Student: This site on the DUF596 domain-containing protein from Cupriavidus mixes greasy methionines and aromatic rings with acidic side chains and exposed backbone. How does a helical minibinder of 94 residues cover the nonpolar parts while accommodating the polar ones?

The target is: MFSKERAEEIAYLTEGMALDAVWMYVRQDYGKFEDSKNAFFWLLGRFLDSGVIKIGKRGNIIKGDSSDIVELFRRSFPLSEEELEEGTGLAIWFFSDSCPGGAVWIGENGEEEWT

The starting binder is: MSEFARKVARIVELAERAMEEIEEAFKAGRSREKVRRLRREVGREARKLYREFPFEEIIEFLRFLFREGELSERARFALVLFKDMLYRLERERR

In silico complex, binder last:
Amino acid sequence: MFSKERAEEIAYLTEGMALDAVWMYVRQDYGKFEDSKNAFFWLLGRFLDSGVIKIGKRGNIIKGDSSDIVELFRRSFPLSEEELEEGTGLAIWFFSDSCPGGAVWIGENGEEEWT
Amino acid sequence: MSEFARKVARIVELAERAMEEIEEAFKAGRSREKVRRLRREVGREARKLYREFPFEEIIEFLRFLFREGELSERARFALVLFKDMLYRLERERR
């Protein structure tokens, strides 16, 4: 999986963006869809554990520990890159109702930035 | 090129520069305050376009650029940033 430094770099570069931006960096680093998917789940778990992100939907923070939230994503994640992108080259699934929720970035002072 | 297309291209260029500066700030170990200010600037320009043109028209044009354009990696991430801001605005309106 990612080094500590690379994981921190991705968080820095994507702060304030939706999870599709995180996916874009993960996809860039990994060659196969399944490898990218597994790396994304690992990275999401790390972001949740460290508290830099929470997951929110329709104004509500999703409850649960990091592994429970990651499992929501794992169960719902598209089975193919084509389904994830619908031919656009953009991971639009992250904005669909099938996605468990979006990134809520947590600042140093506890401020929330909803995506 | 139409006025609409020029405005979209300008916002994408602004987002691309913001991403470049964010990358440089990370390497230099600088604080996130400049990064947040740059993102707010991109967001302000996206909001202006959103008020002027239908959301679906803007999104379809971005999809066209992403799919048919020969984009650098930074330009691809710039499109993602701009798209994310447009989706945020659309959700707020609903």

Tutor: It uses helix 1, the following loop and helix 2 to surround target Y12 and E15, while helices 3 and 4 cover the region around target M24, L90 and F95. All structures and outcomes here are computational estimates that experiments would have to confirm. Each step makes substitutions in the parent, the best binder so far.

Student: What happens with R30→W + Y87→F?

Tutor: The pair ranks worse, so the parent stays. In the binder's loop, R30 makes a backbone hydrogen bond to target Y12, whereas tryptophan only grazes that residue. On helix 4, phenylalanine keeps the tyrosine's contact with target F95. The lost bond may matter, but neither substitution is tested alone.

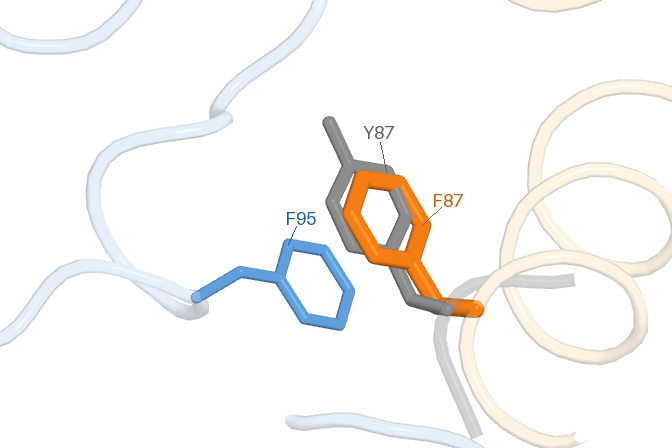
Y87→F beside target F95, with the old side chain gray, the new one orange and the target blue. Only one of the repeated predictions is pictured each time, with dashes for its possible hydrogen bonds; only those that persist from model to model count as bonds in the text.

Student: What about F26→R + R32→S?

Tutor: That ranks far lower, with no reliable bound arrangement. In the parent, F26 on helix 1 lies against target E8, E9 and Y12. Loop residue R32 bonds to the backbone of target Y12 and forms a salt bridge with target E15. Losing the ring, the positive charge or both could be responsible.

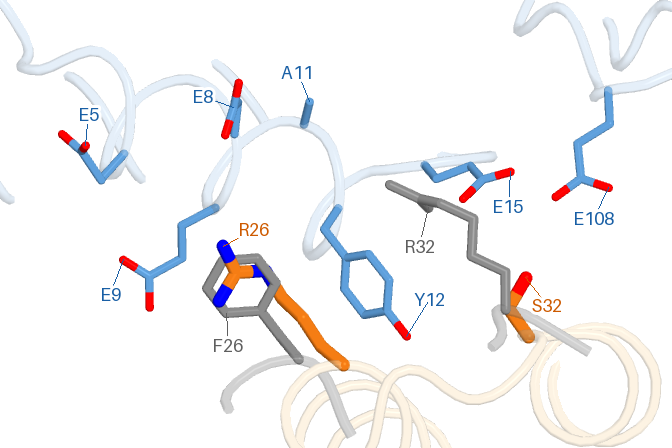
F26→R + R32→S near target E8, E9, Y12 and E15.

Student: And R32→E alone?

Tutor: It comes out far behind in the prediction, again without a dependable placement. An acid replaces the partner of target E15, so attraction plausibly becomes repulsion.

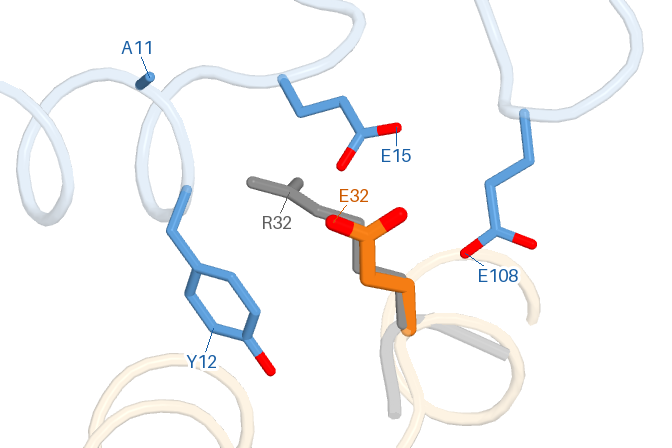
R32→E near target Y12 and E15.

Student: How does R32→K + K83→L fare?

Tutor: This design ranks better and becomes the parent. Lysine 32 keeps the salt bridge to target E15, though not the backbone bond. On helix 4, position 83 gives up a salt bridge with target D20, and its leucine touches target F95 as well as L90. Nonpolar contact may suit that spot, although the substitutions share the credit.

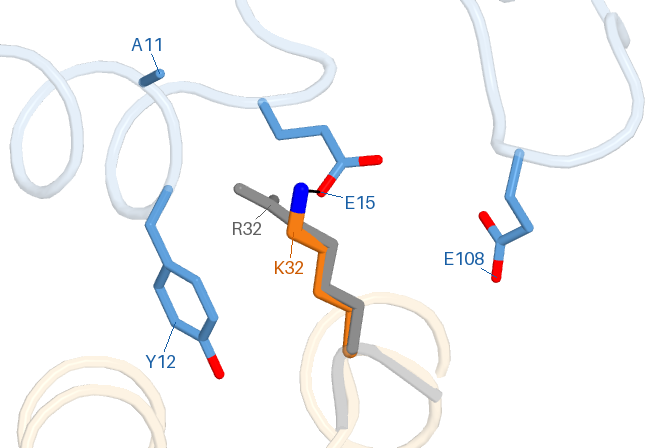
R32→K near target Y12 and E15.

Student: What does F77→A + Y87→V do?

Tutor: The ranking is about unchanged, and the parent is kept. On helix 4, alanine 77 still meets target M24 but loses Y25, while valine 87 still reaches target F95. Neither ring seems essential, though new contacts elsewhere, such as binder V80 with target M17, may compensate.

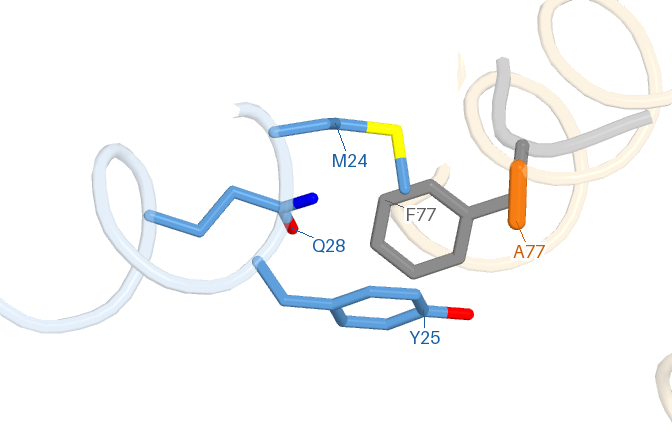
F77→A near target M24, Y25 and Q28.

Student: Suppose we take S31→T + L83→K.

Tutor: The binder is predicted to bind more weakly. Lysine 83 regains the salt bridge with target D20 but loses F95, while loop position 31 only brushes target Y12 either way. This fits a preference for leucine at 83, but the threonine could also contribute.

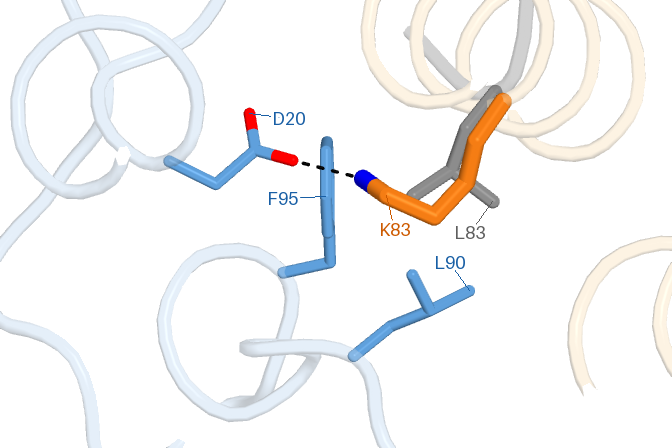
L83→K near target D20, L90 and F95.

Student: What comes of V80→H + D84→Y?

Tutor: Together they rank far worse. On helix 4, V80 nestles against target A21 and M24, while histidine meets M24 and L90. Tyrosine 84 touches target M17, A18, F95 and T115, but lacks the aspartate's hydrogen bond to the A18 backbone. The rings may be too bulky here despite their added contacts.

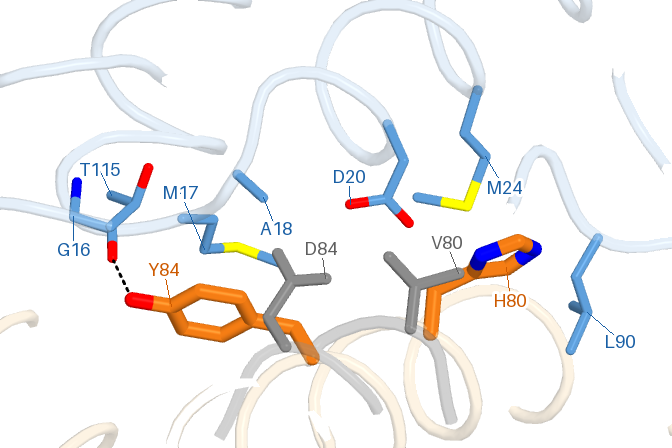
V80→H + D84→Y near target M17, A18, D20, M24 and L90.

Student: How about R39→M?

Tutor: It ranks lower. From helix 2, the arginine donates a hydrogen bond to the backbone of target E15. Methionine cannot, and only skims target M17, which suggests that this position benefits from a long donor.

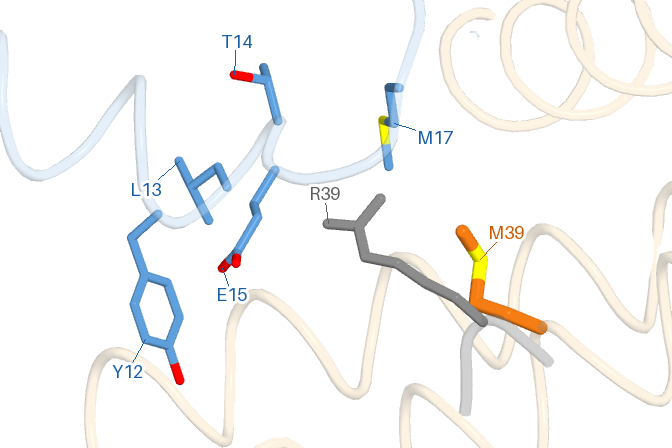
R39→M near target E15 and M17.

Student: Where does D84→A land?

Tutor: Behind the parent in the prediction. Alanine removes a negative charge near target D20 and touches F95, but gives up the bond and contact with A18. Binder R88 also loses its links to target G16 and E113. Easing the repulsion apparently does not make up for so short a side chain.

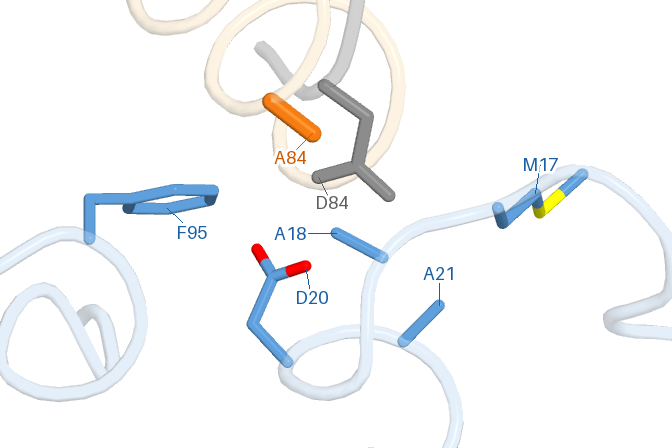
D84→A near target A18, D20 and F95.

Student: And F26→V + V80→N?

Tutor: Predicted binding is much weaker. Valine 26 still touches target E9 and Y12 and adds L13. Asparagine 80 gains a hydrogen bond to target D20 but loses A21. Less coverage of the target's tyrosine, or an amide in a nonpolar spot, could be the cost.

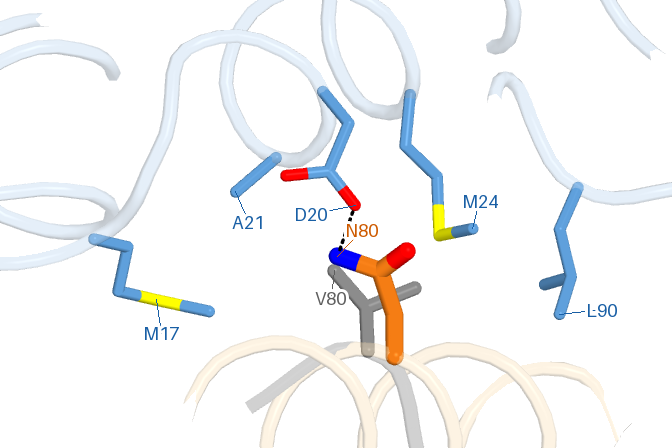
V80→N near target D20, A21 and M24.

Student: What is the result of R39→W + E73→R?

Tutor: It ranks worse. Tryptophan 39 loses the bond to the backbone of target E15 and finds no lasting contact. On helix 4, arginine 73 stays against target Q28 without the glutamate's hydrogen bond. The loss at 39 echoes the methionine result, though either substitution may matter.

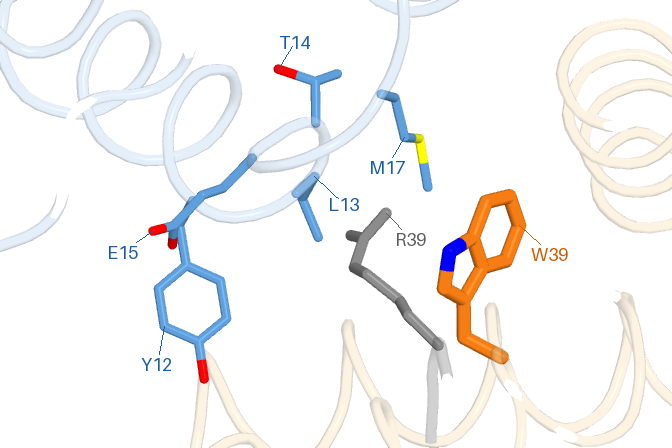
R39→W near target E15 and M17.

Student: What does R63→A give?

Tutor: It ranks far higher and is carried forward as the parent. On helix 3, both side chains touch target T88. Elsewhere, binder K32 gains a bond to the backbone of target Y12, and binder R36 loses its salt bridge with target E15. Those shifts also accompany the lower-ranked designs altered at 39, so the contacts don't explain the gain. Perhaps a small side chain sits more easily against the target's loop.

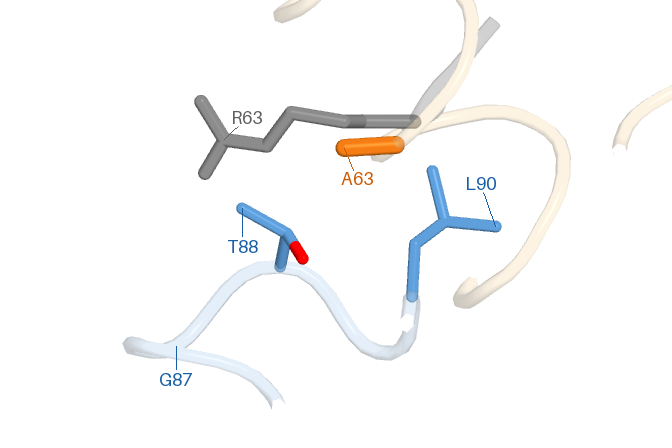
R63→A near target G87, T88 and L90.

Student: How does S31→P compare?

Tutor: It comes out well behind in the prediction. The serine has no lasting target contact, and proline only grazes target Y12. Proline restricts the backbone and may reshape this loop, since neighboring K32 loses its bond to target Y12.

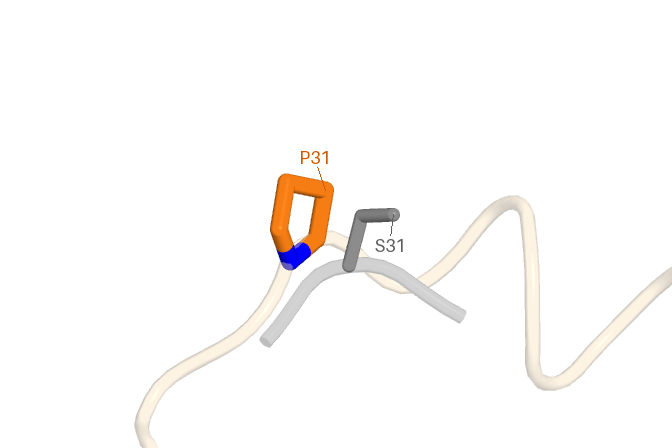
S31→P, with no target residue close enough to be drawn.

Student: What about F26→W?

Tutor: It ranks about level with the parent, which stays. Tryptophan keeps the contacts with target E9 and Y12 and adds E8. Either aromatic ring appears to serve.

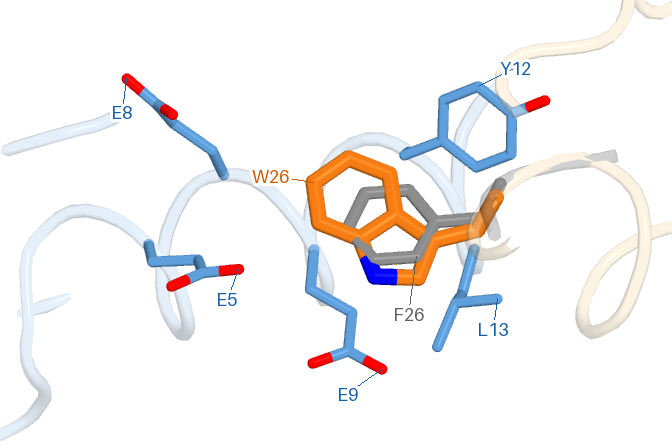
F26→W near target E8, E9 and Y12.

Student: And L81→W + R91→H?

Tutor: That pair ranks much lower. On helix 4, tryptophan 81 meets target M17 as leucine does, while the shorter histidine 91 loses the arginine's hydrogen bond to the backbone of target T115. Crowding, lost reach or both may be at work.

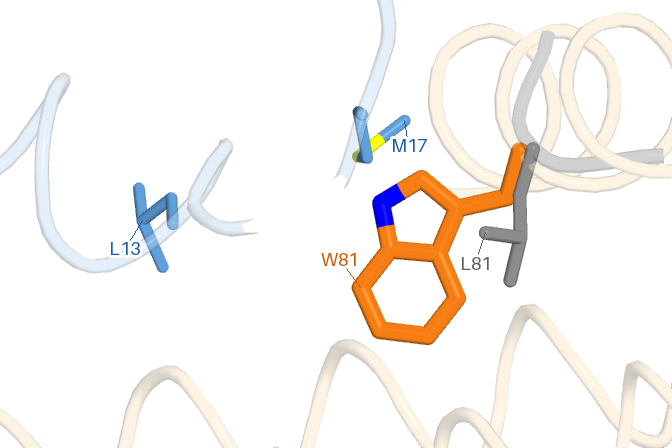
L81→W near target L13 and M17.

Student: What happens with D84→L?

Tutor: The ranking hardly moves, so aspartate is retained. Leucine loses the bond to target A18 but rests against M17 and T115, with no charge beside D20. That contact may repay the lost bond in a way alanine cannot. Binder R88 again loses its links to target G16 and E113, so their loss alone is unlikely to explain the alanine result.

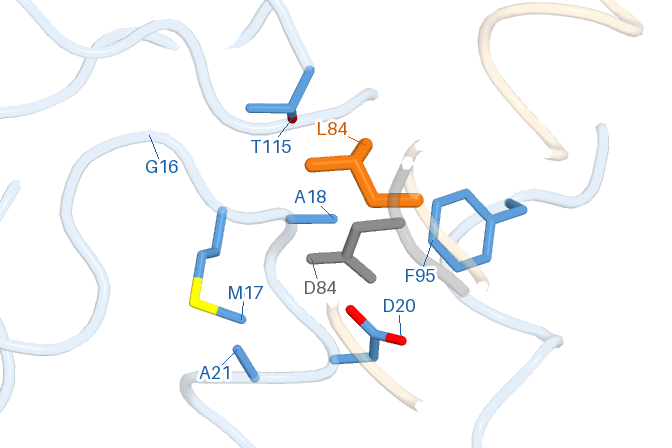
D84→L near target M17, A18, D20 and T115.

Student: How does R88→D fare?

Tutor: It ties, roughly, and the parent stands. On helix 4, the arginine bonds to the backbone of target G16 and pairs with E113, whereas aspartate just brushes target T115. The contacts don't explain this tolerance, but it shows that a modelled salt bridge can be dispensable.

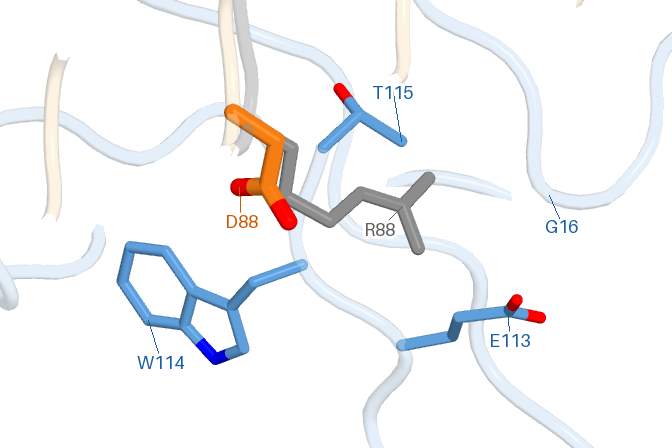
R88→D near target G16, E113 and T115.

Student: Which design is best overall?

Tutor: The one carrying R32→K + K83→L + R63→A, which ranks far better than the start and has a confidently predicted interface.

Its sequence is: MSEFARKVARIVELAERAMEEIEEAFKAGRSKEKVRRLRREVGREARKLYREFPFEEIIEFLAFLFREGELSERARFALVLFLDMLYRLERERR

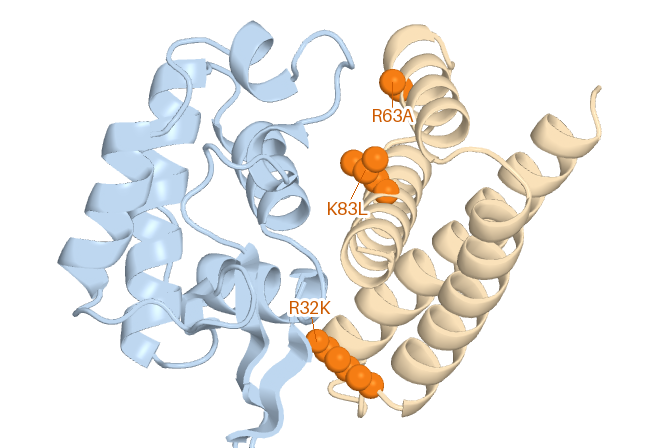
The final complex, with the target pale blue, the binder pale orange and the side chains that differ from the start as orange spheres.

Student: So what does this target want from a binder?

Tutor: The predictions favor an aromatic ring at binder 26 against target Y12, a positive charge at 32 beside target E15, and arginine at 39 reaching the target's backbone. They favor alanine over arginine at 63, by target T88, and accept aspartate or leucine at 84. With less certainty, because the evidence comes from paired substitutions, they favor valine at 80 against target A21 and M24, leucine at 81 against target M17, leucine at 83 against target L90 and F95, and arginine at 91 reaching target T115. Binder positions 77, 87 and 88 look more forgiving. The predictions argue against an acid at 32, proline at 31, a nonpolar residue at 39 and alanine at 84, and more tentatively against bulky or polar replacements at 80.